Side-chain swaps in a minibinder against a Ferroplasma NYN protein

The target is an RNase NYN domain-containing protein from Ferroplasma.

Target sequence, possibly a single domain: MFENKISGATVIIDGSNVALYGHKDSDKKTAVLGNILEVIRKLKELKASEIITICDANIRYIIDEKDKFNRMLANKKLILSPSGIKADTFILDYAREKNCLIVSNDKFREYRDNDWVNKNIDNITLGFIFVGGDVMLEPVNGVKSGKKNKVDKKQSGWWHFFKNKQ

Starting minibinder sequence: QTVLQKLFRIIFSVIVSSSGDDDDDDDDDDDDLNSILNQFMDGMDKVKNDEEALQELLDALKEVLKEYGIKVSL

Predicted structure:
């Protein structure tokens, strides 16, 4: 199970993706620090041994709870990428070097020209949803792509779409 | 890998080795190191497009971590 993969693992959190969960194109959104905190809490509950959180630098302009956010930055509980550089590049580089898991609903499609990313990213990326303020960590493509998944990609049904809604 | 990526690998490694499971306040040992890391990250942001300056920051970071007894490999 994916929960066994988390125990003892190094996990890197795509913090901007987590904090912006539920964003719609037309909605004015504030990034939610509480989303990041809940993912961290869940990973500790599941016994991850090391947790890293990195965000895009622009998150600081739209994140809530700014005093707590700034304390986390100062104490290195959360890291920002340099301005104008997407955190994805540091997430993917570190995951390759350390064999870590990633928490994100991003598919990293723009990076799939890289062979390692194309072959490995679906196996190490944990998706997430929030239900009643609690996070549920689930593989974005929880089942290995095989002949069973070849049937269709438009297989619908809101019940299954909860796993792929992200 | 870019020099900036190497700097981030070191920073991530330092952060995970210093922040075990207890995360509350009052780690006086880490306040100095966190302040130094913050200065390095500010410098990295300022010179992010200058590979020579980034290399100088990388060399300086390694030297500082050596003084703290922290080994990093690149």
């Amino acid at each position: 199970m994916f929960e066994n993969k988390i125990s003892g693992a190094t996990v890197i959190i795509d913090g901007s993706n987590v904090a912006l969960y539920g964003h719609k194109d037309s909605d004015k959104k504030t990034a939610v620090l509480g989303n990041i905190l809940e993912v961290i809490r869940k990973l500790k509950e599941l016994k991850a041994s090391e947790i890293i959180t990195i965000c895009d630098a622009n998150i600081r302009y739209i994140i809530d709870e700014k005093d707590k956010f700034n304390r986390m930055l100062a104490n290195k509980k959360l890291i920002l990428s340099p301005s104008g550089i997407k955190a994805d590049t540091f997430i993917l580089d570190y995951a390759r070097e350390k064999n870590c898991l990633i928490v994100s609903n991003d598919k990293f499609r723009e990076y799939r020209d890289n062979d390692w990313v194309n072959k490995n990213i679906d196996n190490i990326t944990l998706g997430f949803i929030f239900v009643g303020g609690d996070v549920m960590l689930e593989p974005v493509n929880g089942v290995k792509s095989g002949k069973k998944n070849k049937v269709d990609k438009k297989q619908s049904g809101w019940w299954h779409f909860f796993k792929n809604k992200q | 890998q870019t020099v900036l990526q190497k700097l981030f690998r070191i920073i991530f490694s330092v952060i995970v080795s210093s922040s075990g499971d207890d995360d509350d306040d009052d780690d006086d040992d880490d306040d100095d190191l966190n302040s130094i890391l913050n200065q390095f990250m500010d410098g990295m942001d300022k010179v992010k497009n200058d590979e020579e300056a980034l290399q100088e920051l990388l060399d300086a970071l390694k030297e500082v971590l050596k003084e703290y007894g922290i080994k990093v490999s690149l």

All structures and binding effects described here are computed predictions, not laboratory measurements.

Round 1. The binder receives Ser13→Arg + Asp23→Glu + Asn38→Gln. Ser13 in helix 1 grazes target Tyr94 and Lys98, loop residue Asp23 has no lasting partner, and Asn38 in helix 2 hydrogen-bonds to target Lys76 and the Ala74 backbone. The set is predicted to be very harmful, so the starting design stays. The variant cannot be placed reliably on the target, which leaves no contacts to explain the loss.

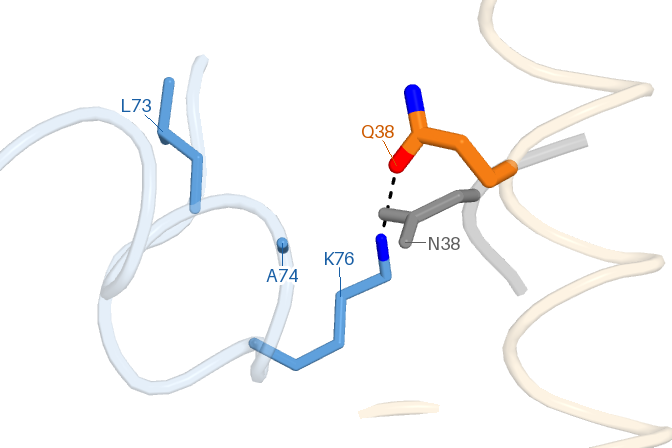
Asn38→Gln, with the old side chain in gray, the new one in orange, and target Leu73, Ala74 and Lys76 in blue. Throughout, dashed lines are the polar contacts of just the one model drawn; the text follows the consensus of the predictions, so the two can differ.

Round 2. The swaps are Phe12→Ile + Asn38→Ser + Ser73→Asn. Binder Phe12 in helix 1 lies against the target's Ile12, Ile52, Ile54, Ile79, Phe90 and Tyr94. Asn38 bonds to target Ala74 and Lys76, and loop residue Ser73 is free. The variant ranks better and becomes the best design so far. Binder Ile12 touches target Ile54 and Tyr94, Ser38 keeps the Lys76 bond, and Asn73 brushes target Lys98. The binder shifts, bringing its Phe8 against target Leu80 and Ser81. A smaller residue 12 may let the helix settle better, though no swap is isolated.

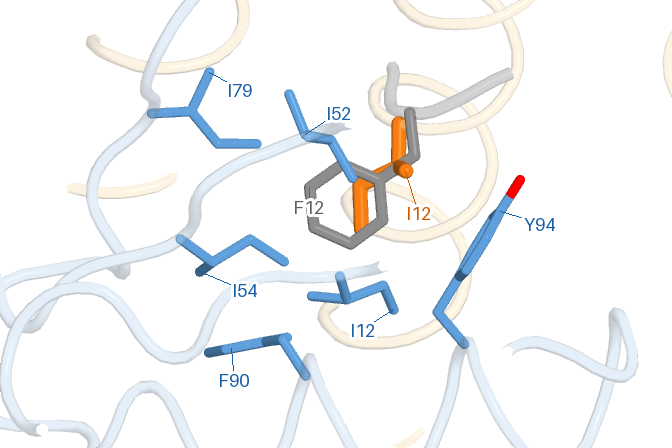
Phe12→Ile among target Ile12, Ile52, Ile54, Ile79, Phe90 and Tyr94.

Round 3. Leu4→Phe + Ile12→Val alters helix 1, where Leu4 rests on target Pro82 and Phe90, and Ile12 on target Ile54 and Tyr94. The pair is expected to reduce affinity sharply and is dropped. No dependable binding position emerges. Crowding at position 4 or underfilling at position 12 could be responsible.

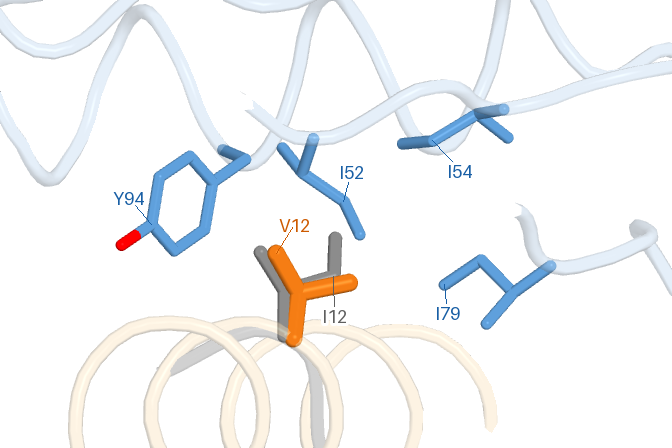
Ile12→Val, laid onto the earlier pose, with target Ile52, Ile54, Ile79 and Tyr94.

Round 4. Lys48→Ala + Asn73→Gly changes two binder loop residues. Lys48 hydrogen-bonds to the backbone of target Ser83 and leans on Ile85, while Asn73 only skims target Lys98. This design ranks worse and is set aside. The pose moves, Ala48 hardly reaches Ile85, and Gly73 has no steady contact. The lost Ser83 bond is a plausible cause.

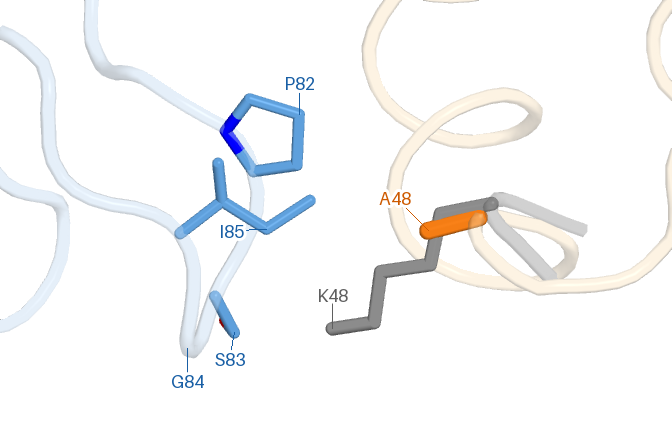
Lys48→Ala beside target Pro82, Ser83, Gly84 and Ile85.

Round 5. Next comes Gln5→His + Phe8→Trp + Ser13→Met, all in helix 1. Gln5 touches target Thr89, Phe90 and Asp93; Phe8 sits among target Ile54, Ile79 through Pro82, and Phe90; Ser13 grazes target Tyr94 and Lys98. The combination is predicted to be highly damaging and is discarded. His5 gains a hydrogen bond to Thr89 and Met13 settles against Tyr94 and Lys98, but binder Trp8 and Ile12 both lose target Ile54, and helix 2 loses contacts too. The larger ring may be levering the binder out of position.

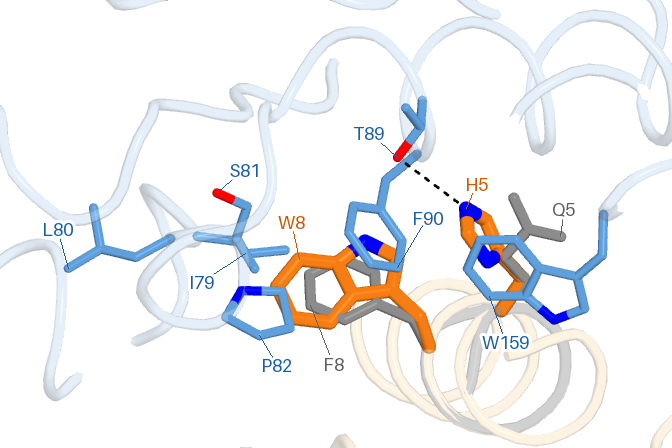
Phe8→Trp + Gln5→His near target Ile79, Pro82, Thr89 and Phe90, with the old binder laid onto the new pose.

Round 6. Helix 2 takes Leu37→His + Met41→Gln. Leu37 lightly touches target Lys76, and Met41 covers target Ile79. Binding is predicted to diminish greatly, and neither swap is kept. With no trustworthy pose, one can only infer that polar replacements weaken either the cover over Ile79 or the binder's own core.

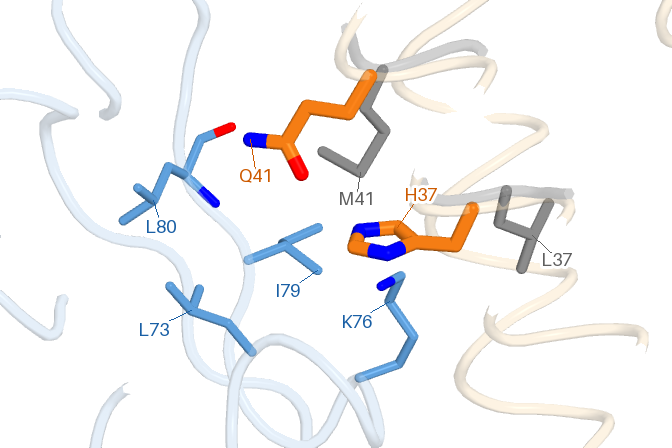
Met41→Gln + Leu37→His, laid onto the earlier pose, with target Leu73, Lys76, Ile79 and Leu80.

Round 7. Ile15→Lys + Val16→Ala falls late in helix 1. Ile15 contacts target Lys76 and Ile79, and Val16 contacts target Glu50 and Ile52. The result ranks far worse and is rejected. In a shifted pose, Lys15 retains only Lys76 and Ala16 only Ile52. Adding charge and removing carbon probably leaves the target's isoleucines poorly covered.

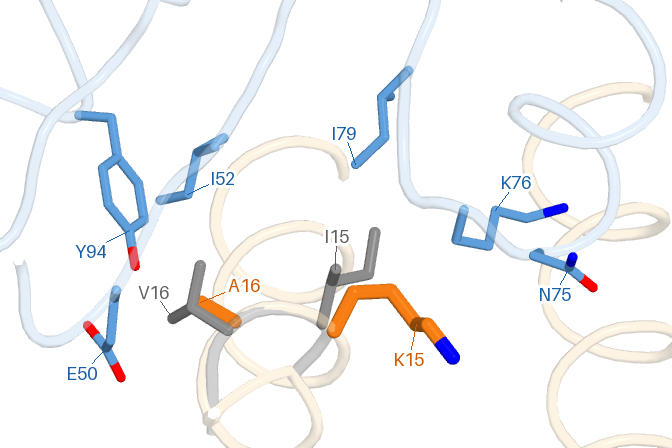
Ile15→Lys + Val16→Ala facing target Glu50, Ile52, Lys76 and Ile79.

Round 8. This round tries Leu4→Met + Ser17→Gln + Asn34→Phe. Leu4 lies on target Pro82 and Phe90, Ser17 in helix 1 just reaches target Glu50, and Asn34 in helix 2 meets target Lys76. The swaps are predicted to be harmless but bring no gain, so they are not adopted. Met4 keeps the same partners, Gln17 loses steady contact, and Phe34 adds target Asn75. Position 4 appears to accept another flexible nonpolar chain.

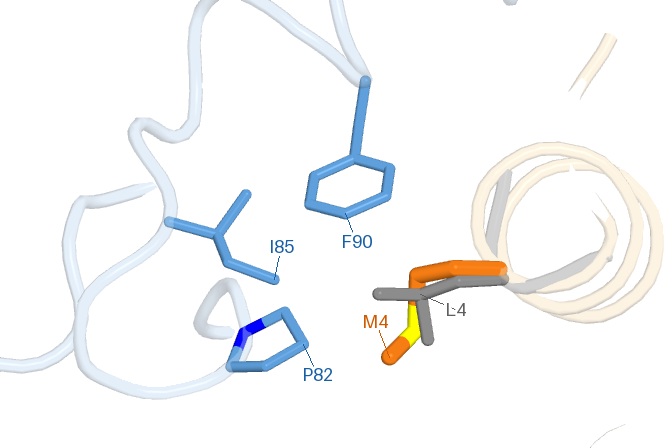
Leu4→Met against target Pro82, Ile85 and Phe90.

Round 9. Ser13→Met + Val16→Leu enlarges two helix 1 residues. Ser13 has only glancing contact with target Tyr94 and Lys98, and Val16 rests on target Glu50 and Ile52. The pair is predicted to boost binding, and this is now the best design so far. Met13 lies against Tyr94 and Lys98, Leu16 keeps valine's partners, and a shift brings binder Ile15 onto target Ile52. Fuller burial of this nonpolar patch is the likely benefit, although neither swap can be credited alone.

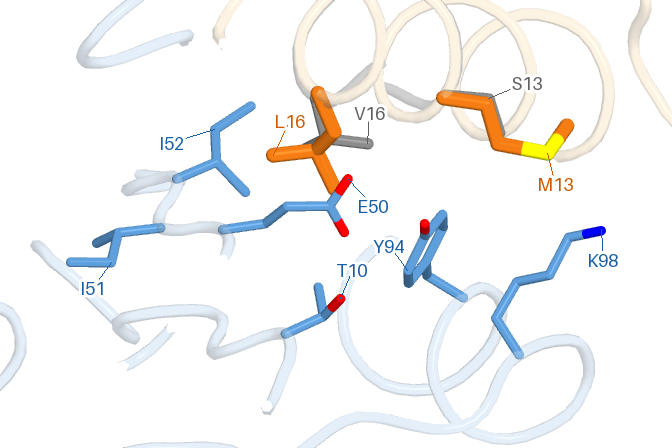
Val16→Leu + Ser13→Met with target Glu50, Ile52, Tyr94 and Lys98.

Round 10. The binder takes Gln1→Leu + Arg9→Ile + Ser19→Asn. Its terminal Gln1 hydrogen-bonds to target Glu97. In helix 1, Arg9 forms salt bridges with target Asp93 and Glu97 and lies along Tyr94, while Ser19 has no regular partner. A large reduction in affinity is expected, and the swaps are dropped. Leu1 and Ile9 still touch both acids, and Asn19 skims target Asn75 through Lys77. Covering carboxylates with side chains that offer neither charge nor hydrogen bonds is probably costly.

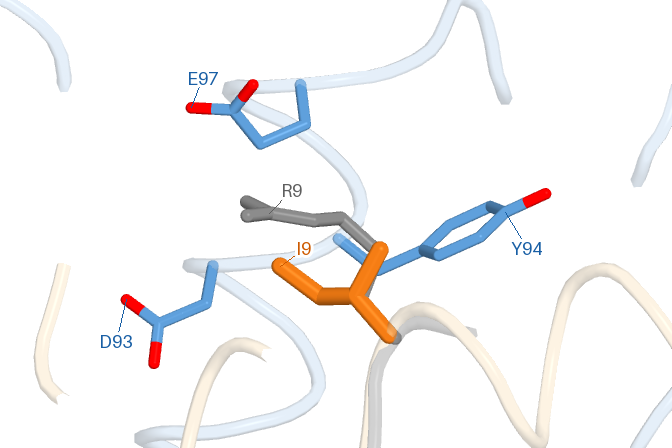
Arg9→Ile opposite target Asp93, Tyr94 and Glu97.

Round 11. Arg9→Ile + Ser19→Asn + Asp42→Glu repeats two of those swaps and leaves Gln1 intact. Arg9 pairs with target Asp93 and Glu97, whereas Ser19 and helix 2 residue Asp42 make no stable contact. The variant is predicted to be harmful, though less so than the previous one, and is not kept. Ile9 again touches the acids without pairing, Asn19 grazes the target, and Glu42 stays free. The missing salt bridges are the likeliest shared cause, but Asn19 is also present both times.

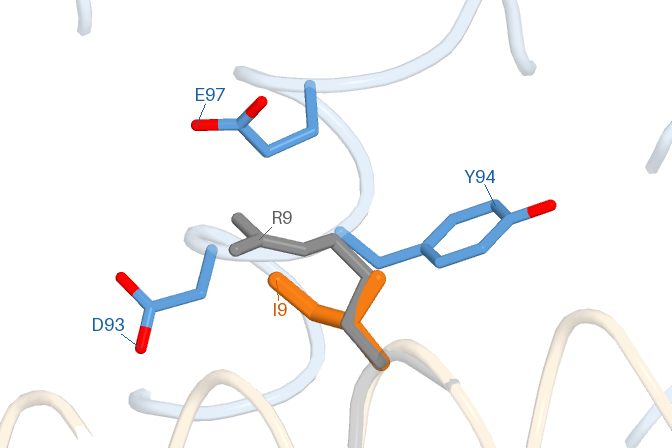
Arg9→Ile with target Asp93, Tyr94 and Glu97, the old binder laid onto the new pose.

Round 12. The swaps are Thr2→Ser + Leu4→Met + Leu16→Glu. Thr2, in the opening loop, has no steady partner; Leu4 touches target Pro82 and Phe90, and Leu16 target Glu50 and Ile52. This design ranks far worse and is abandoned. Ser2 remains free and Met4 adds target Ile85. Glu16 hydrogen-bonds to target Tyr94 but sits close to Glu50, and binder Ile12 and Ile15 lose target Ile54 and Ile52, respectively. Since Met4 appears tolerated in round 8, repulsion between the glutamates is the leading suspect.

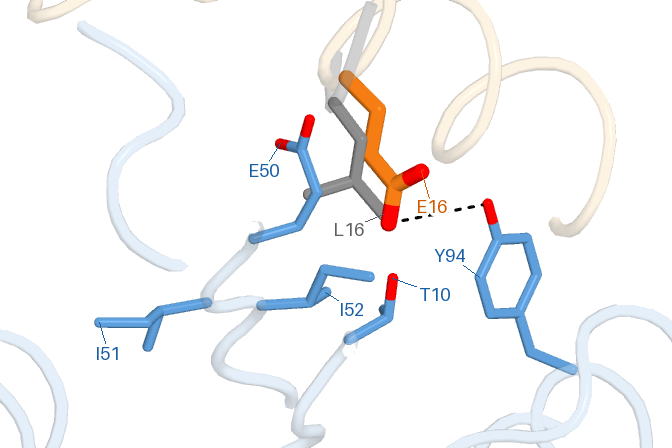
Leu16→Glu among target Thr10, Glu50, Ile51, Ile52 and Tyr94.

Round 13. In Asp25→Ala + Asp45→Glu, the first residue is in a loop without lasting target contact. Asp45, in helix 2, touches target Pro82 and hydrogen-bonds to the backbone and side chain of Ser83. Predicted affinity is essentially unchanged, and the best design so far stands. Ala25 stays free, while Glu45 gives up Pro82 but keeps the Ser83 bonds. Either acid seems able to accept hydrogen bonds from this target loop.

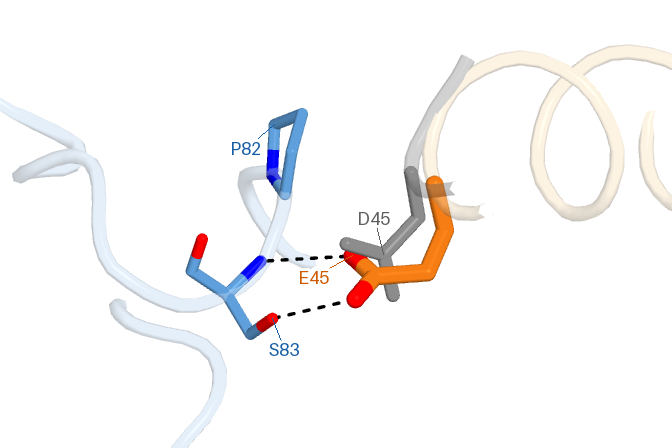
Asp45→Glu beside target Pro82 and Ser83.

Round 14. Ile15→Val + Leu16→Lys returns to helix 1. Ile15 spans target Ile52, Lys76 and Ile79, and Leu16 covers target Glu50 and Ile52. The pair is predicted to diminish binding and is left behind. Val15 reaches only Lys76. Lys16 keeps leucine's partners and hydrogen-bonds to the target Ile51 backbone, yet forms no salt bridge with Glu50. That new bond apparently cannot repay the lost nonpolar contact.

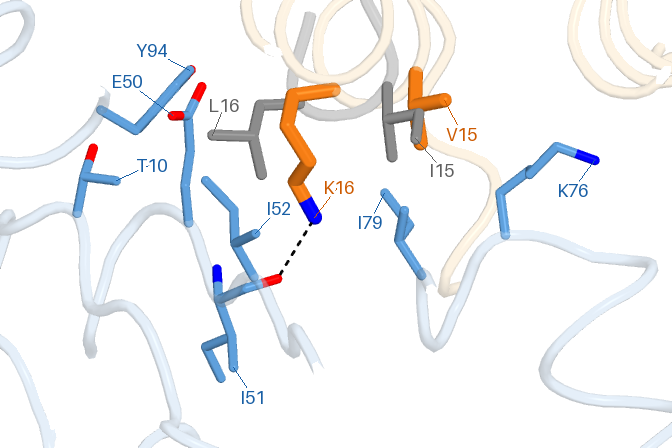
Leu16→Lys + Ile15→Val with target Glu50, Ile51, Ile52, Lys76 and Ile79.

Round 15. Met13→Val + Asn73→Thr changes two neighbours of target Lys98: Met13 lies against it and target Tyr94, while Asn73 merely brushes it. The swaps are predicted to be tolerated, ranking about level, and are not carried forward. Val13 makes only faint contact, and the Thr73 backbone hydrogen-bonds to Lys98. Either close packing at position 13 matters little or the new bond compensates.

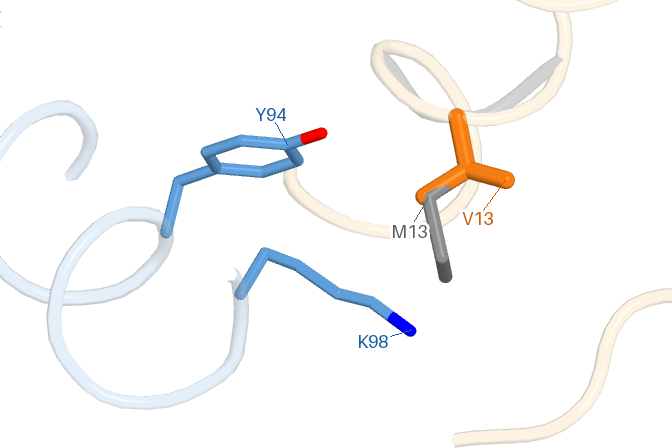
Met13→Val next to target Tyr94 and Lys98.

Round 16. With Gln1→Ser + Met13→Leu, the contacts in question are Gln1's hydrogen bond to target Glu97 and Met13's hold on target Tyr94 and Lys98. The variant ranks about the same, so nothing is replaced. Ser1 loses the bond, and Leu13 keeps both partners. This suggests that the terminal hydrogen bond is dispensable.

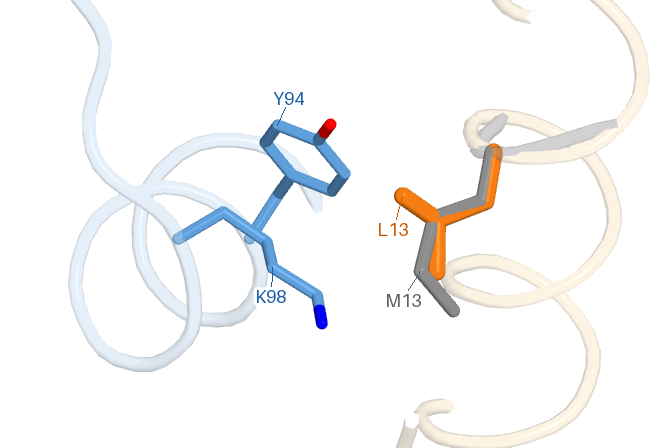
Met13→Leu against target Tyr94 and Lys98.

Round 17. Leu16→Val + Asp45→Thr involves both helices. Leu16 rests on target Glu50 and Ile52, and Asp45 touches target Pro82 and bonds to Ser83. Together they are predicted to be severely damaging and are discarded. Val16 keeps its partners, but Thr45 touches Ser83 without hydrogen bonding. As the pose shifts, binder Ile15 leaves target Ile52, Met41 leaves target Ile79, and Arg9 nears the like-charged target Arg96. Losing the Ser83 anchor probably compounds thinner packing around Ile52.

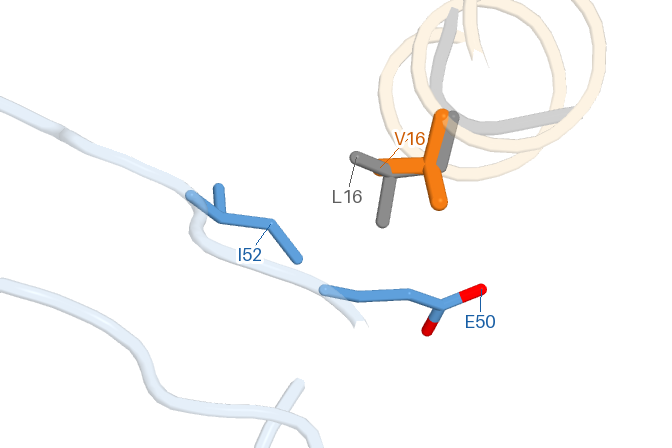
Leu16→Val at target Glu50 and Ile52, the old binder laid onto the new pose.

Round 18. Phe8→Leu + Arg9→Glu changes the middle of helix 1. Phe8 nests among target Ile54, Ile79 through Pro82, and Phe90, and Arg9 pairs with target Asp93 and Glu97. The swaps are expected to reduce affinity greatly and are not kept. The model finds no reliable placement. An acid facing two acids and the loss of a well-buried ring are both plausible causes.

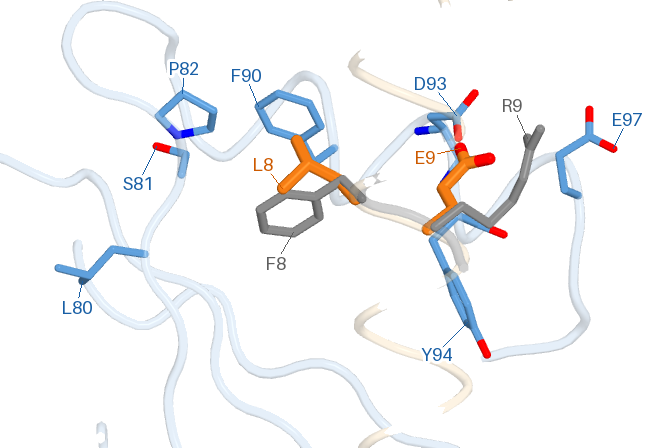
Phe8→Leu + Arg9→Glu, laid onto the earlier pose, with target Pro82, Phe90, Asp93 and Glu97.

The overall best is the round 9 design, which carries Phe12→Ile + Ser13→Met + Val16→Leu + Asn38→Ser + Ser73→Asn. It ranks far better than the start, and its interface is predicted with confidence.

Final sequence: QTVLQKLFRIIIMVILSSSGDDDDDDDDDDDDLNSILSQFMDGMDKVKNDEEALQELLDALKEVLKEYGIKVNL

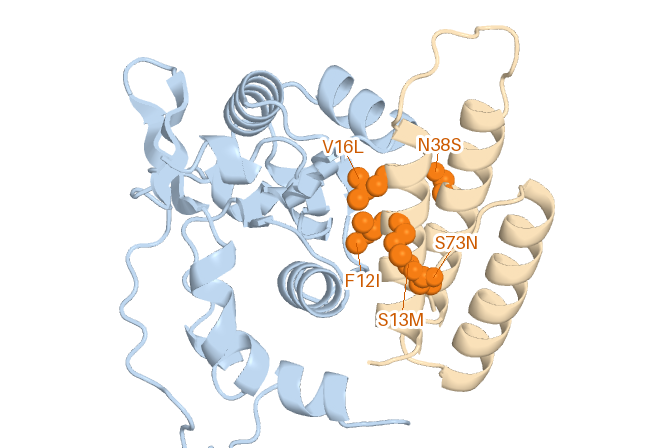
The final complex, with the target in pale blue, the binder in pale orange, and side chains that differ from the start as orange spheres.

Against this target, the predictions favor a nonpolar face on helix 1 that fits target Ile52, Ile54, Ile79, Pro82, Phe90 and Tyr94. On the binder, that means leucine or methionine at 4, phenylalanine at 8, isoleucine at 12 and 15, and leucine at 16, with Met41 contributing from helix 2. Position 13 is more forgiving and accepts methionine, leucine or valine. Around this face, the models prefer polar anchors: Arg9 against target Asp93 and Glu97, Ser38 bonded to target Lys76, and an acid at 45 together with Lys48 at target Ser83.

Because the swaps come in groups, these preferences are inferences. The predictions argue against enlarging or shrinking binder Phe8, putting charged or smaller residues at 15 and 16, making positions 37 and 41 polar, removing the positive charge at 9, or giving up the hydrogen bonds to target Ser83.